The starting design is a 66-residue minibinder with three helices, modelled against a BlaI/MecI/CopY family transcriptional regulator from Clostridium thermarum. All structures and binding effects described here are computational estimates that only experiments could confirm.

Target sequence: MSKYNISEAEWKVMECLWKNDSLTLKQISEELKDTKWSYTTIRTMVTRLMEKGAIGADKSSTSNFKYYALAPEKECKLEETRSFLKRVFGGSISTMVATLAKQETLSKEEVAELKKIIENMEGDQ

Starting binder: NLKEIGKEGRKFIYTLVEIAMSSKDPRKYIRLLRAIVDSIEAIQSGDEKKVEKAEKELDKEAKKLQ

Here is the predicted structure of the unmutated complex.
């Protein structure tokens, strides 16, 4: 369970705010238009996230607050994936990797693409 | 079950990529990613010596993340 106890629905709001520096409620609603959630539903989620300390609000505009993430993306995403690893693989990355490789859930082409991404990051150090 | 395992495993790997790209000190994440990819390639190649070596390195790098 994450430090912020972010629900699956609330996670979608967080992803919008991690991707962008700050957004108004209207902008969050536009980013999440495929969910078909009402404006009221999005406002409720934003309010809950603020109560949890996961997001903040910039109130410099009296008519249109801008919201931004306070919960660190890295920590939250790692905790989510650690919870999965614990439930399924006993926390073993090695077991997960062996399963992925043997089940061919990652094609050789996708592995080659990942390798290029990693090589670029290694070169940029 | 296999579909779910593949989905979550891919999510884990690409989450590490995102963290490495945004981190001020990405080196441990990059090393872990390298160890993961090397292990997958070794297993897909069928070379048992490469698999053993890659799995030892992967375990070493994974413990640093804890």
């Amino acid at each position: 369970m994450s430090k912020y106890n972010i629900s699956e629905a609330e996670w979608k709001v967080m992803e919008c705010l991690w991707k962008n520096d700050s957004l108004t409620l209207k902008q969050i609603s536009e980013e999440l238009k495929d969910t078909k959630w009402s404006y009221t539903t999005i406002r409720t989620m934003v309010t809950r996230l603020m109560e949890k300390g996961a997001i903040g609000a910039d109130k410099s505009s009296t008519s249109n607050f801008k919201y931004y993430a306070l919960a660190p993306e890295k920590e939250c995403k790692l905790e989510e994936t650690r919870s999965f690893l614990k439930r399924v693989f006993g926390g073993s990355i090695s077991t997960m990797v062996a399963t992925l490789a043997k089940q061919e859930t990652l094609s050789k082409e996708e592995v080659a693409e990942l390798k290029k991404i990693i090589e670029n990051m290694e070169g940029d150090q | 079950n296999l579909k779910e395992i593949g989905k979550e495993g891919r999510k884990f790997i690409y989450t590490l990529v995102e963290i490495a790209m945004s981190s001020k000190d990405p080196r441990k994440y990059i090393r872990l990613l390298r160890a993961i990819v090397d292990s997958i390639e070794a297993i897909q190649s069928g070379d048992e010596k490469k698999v053993e070596k890659a799995e030892k390195e992967l375990d070493k790098e994974a413990k640093k993340l804890q």

Below, residues numbered up to 66 are the binder's, and higher numbers are the target's. In helix 1, Phe12 rests against Thr81, Ile93 and Met96, while Arg10 and Tyr14 make polar contacts with Glu110. Helix 2 lays hydrophobic side chains along Val97, Ala101 and Ile118, and helix 3 reaches Ile93 and Arg82. Each trial mutates the best design so far, the incumbent.

## Trial 1

Problem: What happens on changing isoleucine 5 to leucine in helix 1?

Solution: The mutation is predicted to be tolerated, but is not kept. Leucine retains Phe89 and adds Val88, so an extra hydrophobic contact need not bring a gain.

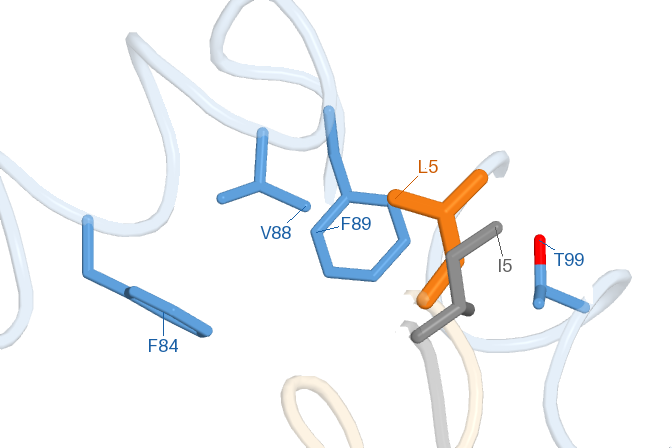
Isoleucine 5 (gray) to leucine (orange), with target Phe84, Val88, Phe89 and Thr99 (blue). These views use one predicted model apiece and draw its polar contacts as dashes; a bond that most other predictions lack is treated as absent in the text.

## Trial 2

Problem: How does threonine 15 to isoleucine in helix 1 fare?

Solution: The calculation is indifferent, and the incumbent stays. Threonine lies against Lys77, whereas the more hydrophobic isoleucine only grazes Lys77 and Thr81.

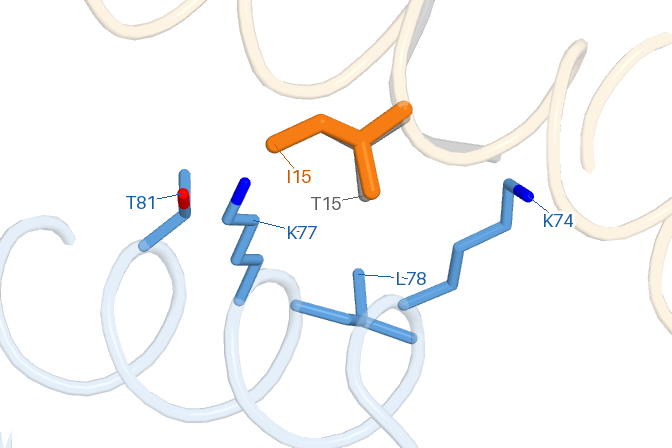
Threonine 15 to isoleucine, with target Lys77 and Thr81.

## Trial 3

Problem: What follows from isoleucine 30 to phenylalanine in helix 2?

Solution: It is predicted to be damaging. Both residues meet Met121, Glu122 and Gln125, so local contacts do not explain the decline. Elsewhere, Gln44 loses Lys108.

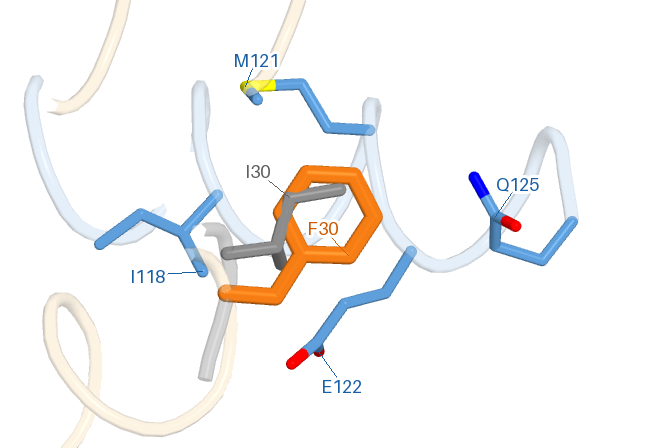
Isoleucine 30 to phenylalanine, with target Met121, Glu122 and Gln125.

## Trial 4

Problem: What about combining isoleucine 5 to leucine, serine 22 to alanine and glutamine 66 to methionine?

Solution: The set is favored by the calculation and becomes the incumbent. Ala22 in helix 1 meets Glu73, and the terminal Met66 meets Arg82 and Leu85, where their polar predecessors had no steady partners. Leu5 keeps Phe89. Since it was neutral alone, the new nonpolar contacts may be what helps.

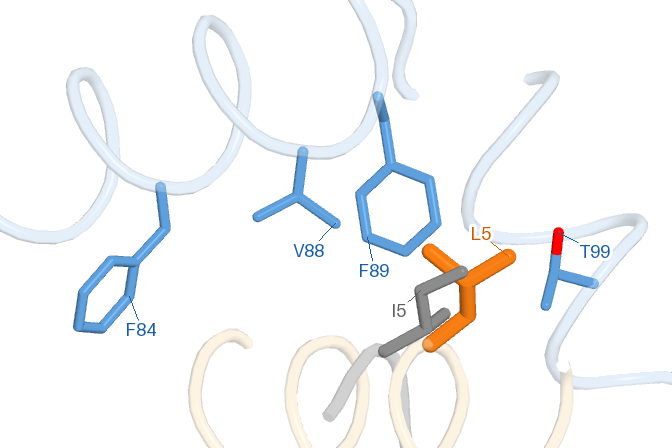
Isoleucine 5 to leucine, with target Val88 and Phe89.

## Trial 5

Problem: Does leucine 32 to phenylalanine in helix 2 matter?

Solution: It is predicted to be tolerated, without replacing the incumbent. The ring settles on Ile93, which leucine only brushed, but Ile36 loses that same partner, suggesting an even trade.

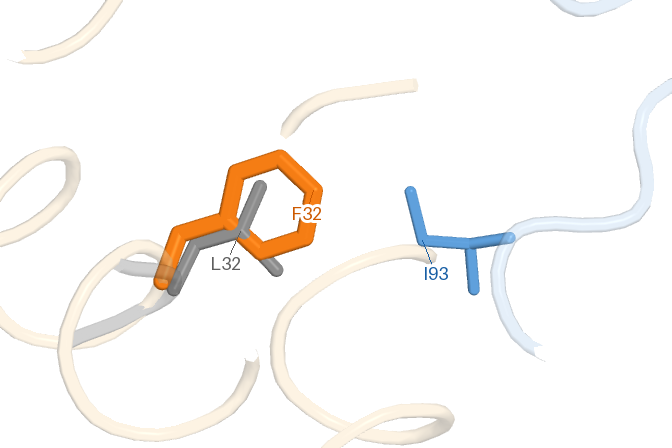
Leucine 32 to phenylalanine, with target Ile93.

## Trial 6

Problem: How does helix 1 take glycine 9 to leucine, phenylalanine 12 to glutamine and isoleucine 19 to tyrosine?

Solution: The calculation strongly disfavors them. Gln12 hydrogen-bonds to Thr81 but gives up the ring's contacts with Leu85, Ile93 and Met96. Tyr19 keeps Leu78 while losing Lys74 and Lys77, and Leu9 reaches Leu100. Uncovering the hydrophobic patch beneath Phe12 is a plausible cause, though not an isolated one.

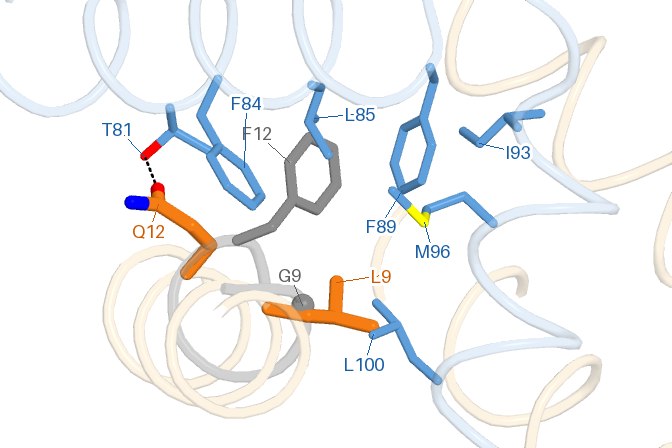
Phenylalanine 12 to glutamine and glycine 9 to leucine, with target Thr81, Leu85, Ile93, Met96 and Leu100.

## Trial 7

Problem: What does leucine 65 to valine do in helix 3?

Solution: It is predicted to be advantageous and is carried forward. Both residues hydrogen-bond to Arg82 through their backbone, so the contacts leave the smaller side chain's benefit unexplained.

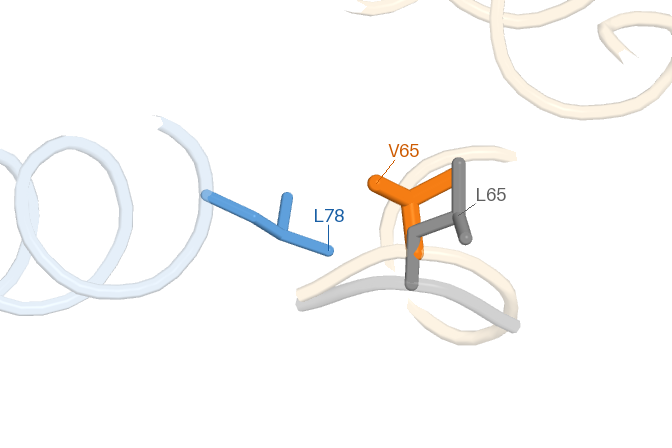
Leucine 65 to valine, with target Leu78.

## Trial 8

Problem: How does leucine 58 to methionine in helix 3 compare?

Solution: The prediction is neutral, so leucine stays. Flexible methionine adds Ser94 to the existing Ile93 and Val97 contacts, while Thr15 loses Lys77.

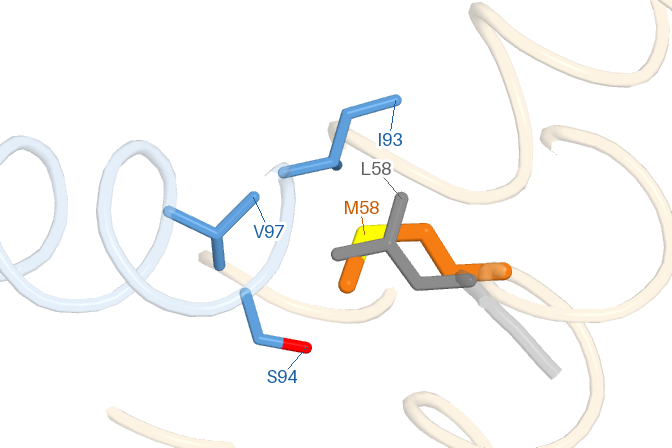
Leucine 58 to methionine, with target Ile93, Ser94 and Val97.

## Trial 9

Problem: What comes of threonine 15 to leucine, isoleucine 19 to valine and glutamine 44 to arginine?

Solution: Together they are predicted to be advantageous, and all enter the incumbent. In helix 2, Arg44 keeps glutamine's contact with Ala101 and hydrogen-bonds to the backbone of Leu100, Ala101, Gln103 and Leu106. Arginine's long, hydrogen-donating side chain suits the carbonyls exposed where a target helix ends. Leu15 extends beyond Lys77 to Glu80 and Thr81, and Val19 keeps isoleucine's partners. No single mutation can claim the gain.

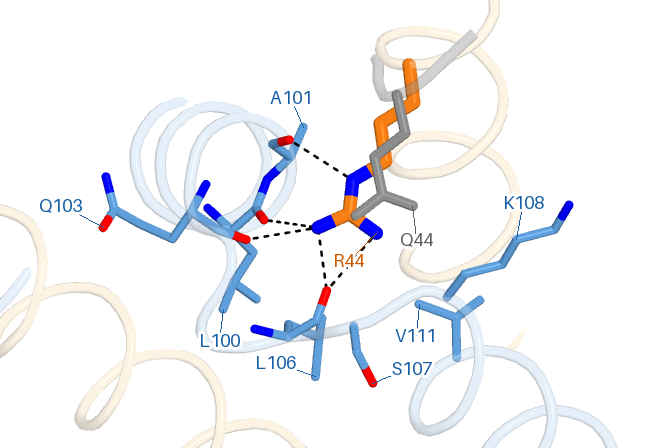
Glutamine 44 to arginine, with target Leu100, Ala101, Gln103 and Leu106.

## Trial 10

Problem: What if helix 1 receives leucine 2 to arginine, glycine 9 to alanine and valine 19 to alanine?

Solution: This is predicted to be severely damaging. Arg2 settles against Gln103, and Ala9 against Met96 and Leu100, but Ala19 loses Lys77 and Leu78 and scarcely reaches Lys74. A gap at position 19 or crowding at position 9 could be responsible.

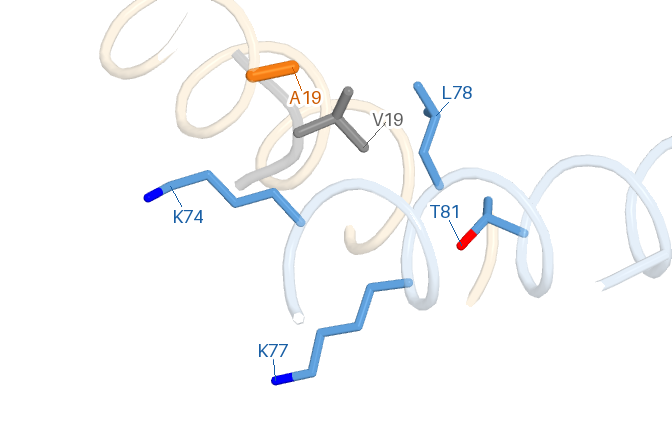
Valine 19 to alanine, with target Lys74, Lys77 and Leu78.

## Trial 11

Problem: How does leucine 58 to methionine fare in the present incumbent?

Solution: Again it is predicted to be tolerated and is not adopted. Either hydrophobic side chain covers Ile93 and Val97.

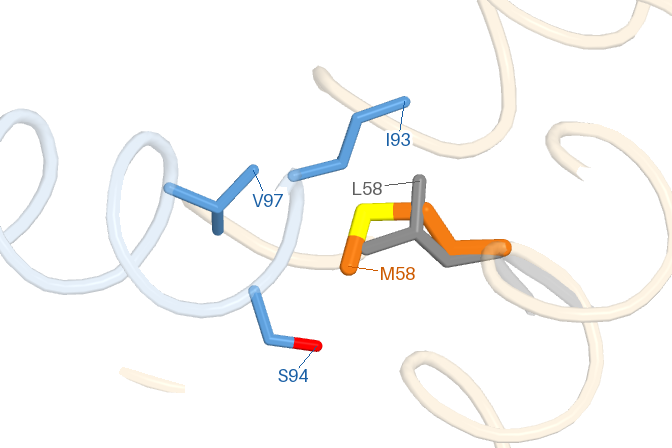
Leucine 58 to methionine, with target Ile93, Ser94 and Val97.

## Trial 12

Problem: What results from isoleucine 30 to phenylalanine, arginine 44 to methionine and valine 65 to alanine?

Solution: The combination is disfavored by the calculation. Met44 touches Lys108 but cannot make arginine's hydrogen bonds, and Ala65 loses the backbone bond to Arg82. Phe30 keeps its neighbors but was disfavored alone, so the blame cannot be assigned.

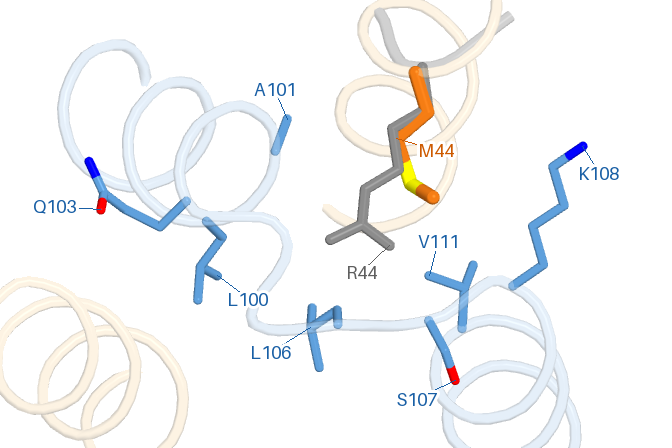
Arginine 44 to methionine, with target Ala101, Leu106 and Lys108.

## Trial 13

Problem: What is the effect of alanine 20 to aspartate in helix 1?

Solution: It is predicted to be highly damaging. Both residues sit against Met121, and placing a charge beside that nonpolar side chain probably costs favorable interactions with water. Along the helix, Glu8 loses Val88 and Lys11 loses Phe84.

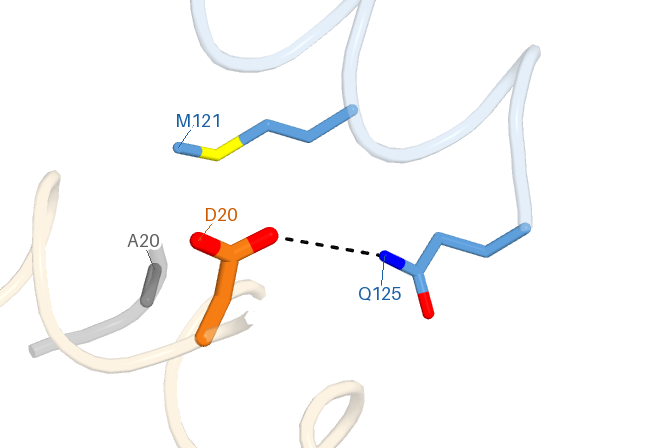
Alanine 20 to aspartate, with target Met121 and Gln125.

## Trial 14

Problem: Where does arginine 10 to methionine in helix 1 lead?

Solution: The swap is predicted to be tolerated, and arginine remains. The salt bridge to Glu110 and hydrogen bond to the Thr105 backbone disappear. Hydrophobic contacts with Leu100, Leu106 and Leu114 replace them and may compensate.

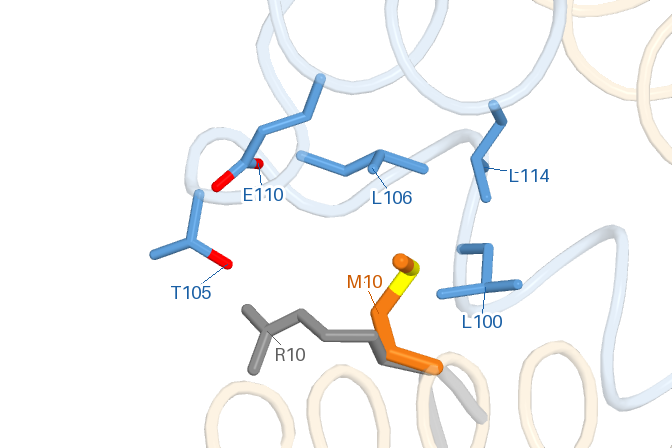
Arginine 10 to methionine, with target Leu100, Leu106, Glu110 and Leu114.

## Trial 15

Problem: What about proline 26 to isoleucine, early in helix 2?

Solution: The calculation disfavors it. Proline touches Gln125, whereas isoleucine moves onto Met121, which Ala20 then loses. Proline often suits the start of a helix, so its removal may also disturb the local shape.

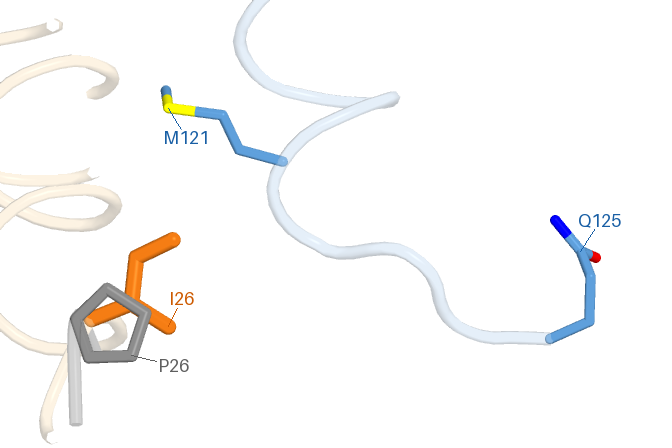
Proline 26 to isoleucine, with target Met121 and Gln125.

## Trial 16

Problem: How do valine 19 to alanine, isoleucine 40 to valine and arginine 44 to glutamine fare together?

Solution: They are strongly disfavored by the calculation. Of arginine's bonds to the target backbone, Gln44 retains only that to Leu106. Ala19 loses Lys74, while Val40 in helix 2 keeps Leu100 and Ala101 and adds Leu106. The losses at positions 19 and 44 may both contribute.

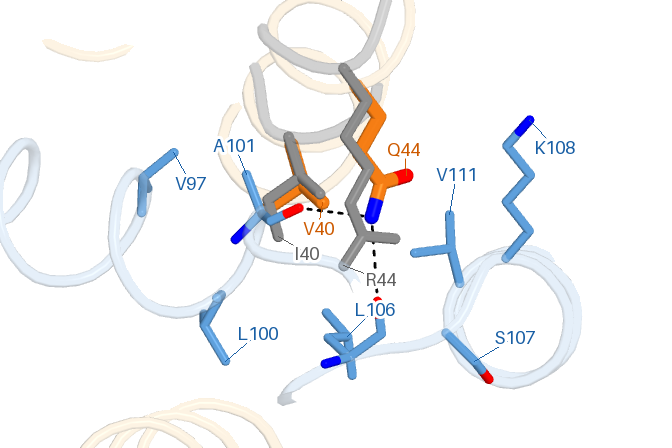
Arginine 44 to glutamine and isoleucine 40 to valine, with target Leu100, Ala101 and Leu106.

## Trial 17

Problem: What does alanine 20 to glutamine do?

Solution: It is predicted to be very damaging. Contact with Met121 persists, but Glu18 stops packing against Lys77 and Tyr29 loses its hydrogen bond to Lys74. Glutamine is uncharged, so polarity or added bulk fits both this and the aspartate result better than charge alone.

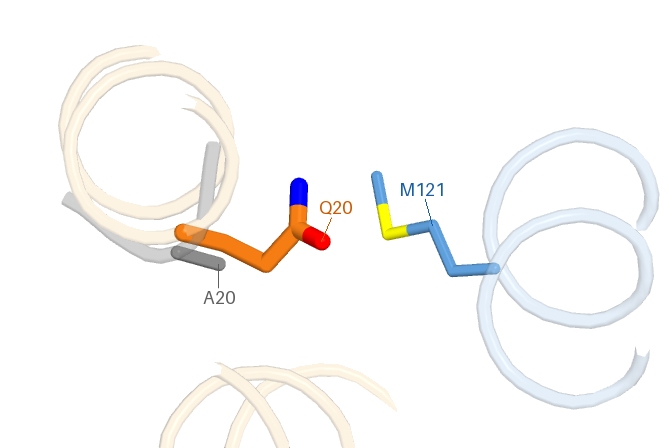
Alanine 20 to glutamine, with target Met121.

## Trial 18

Problem: What follows from glutamate 18 to arginine, alanine 20 to tyrosine and valine 37 to methionine?

Solution: The set is predicted to be damaging. Arg18 in helix 1 forfeits the salt bridge to Lys77, and Tyr20 stays against Met121. In helix 2, Met37 keeps Lys115 but trades Ile118 for Val111 and Leu114. The effects are entangled, though the decline is milder than with aspartate or glutamine, suggesting that size is not everything at position 20.

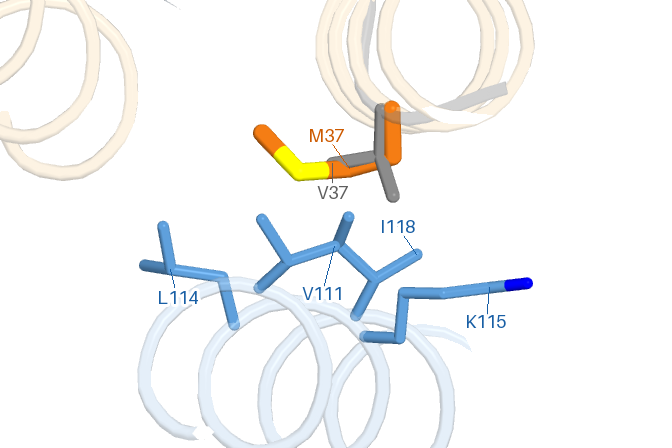
Valine 37 to methionine, with target Val111, Leu114, Lys115 and Ile118.

## The resulting design

The best design is the incumbent from trial 9, which the calculation strongly favors over the start. It carries Leu5, Ala22 and Met66 from trial 4, Val65 from trial 7, and Leu15, Val19 and Arg44 from trial 9.

Final binder: NLKELGKEGRKFIYLLVEVAMASKDPRKYIRLLRAIVDSIEAIRSGDEKKVEKAEKELDKEAKKVM

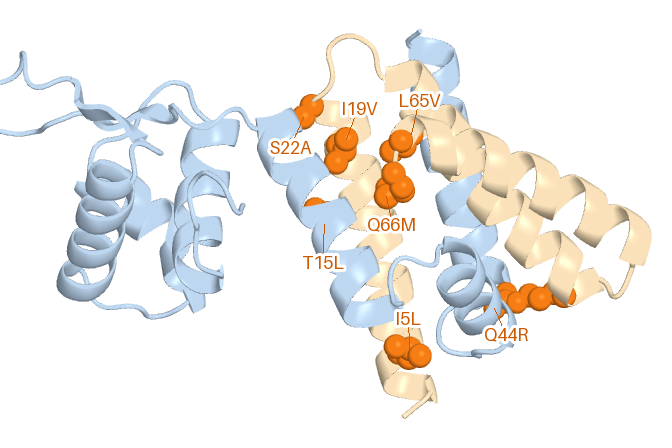
The final complex, with the target pale blue, the binder pale orange and the mutated side chains as orange spheres.

## What this target wants

The predictions favor a broad hydrophobic face: aromatic Phe12 against Leu85, Ile93 and Met96, aliphatic residues at 15 and 19 beside Lys77, and Ile36, Ile40 and Leu58 along the target helix from Ile93 to Ala101. They also favor valine at 65 and, as part of a group, nonpolar residues at 22 and 66. Positions 5, 32 and 58 accept hydrophobic alternatives.

Around that face, the favored design offers Arg44 to the backbone between Leu100 and Leu106. It pairs Glu18 with Lys77, Arg34 with Glu122 and Glu41 with Lys115, although none of these is tested alone. Position 10 can use either arginine's polar bonds or methionine's packing.

The predictions argue most directly against aspartate or glutamine in place of Ala20, phenylalanine at 30 and isoleucine in place of Pro26, all near the target's Met121. Combined mutations suggest, less certainly, avoiding a polar residue at 12, alanine or tyrosine at 19, and replacement of Gly9 or Arg44.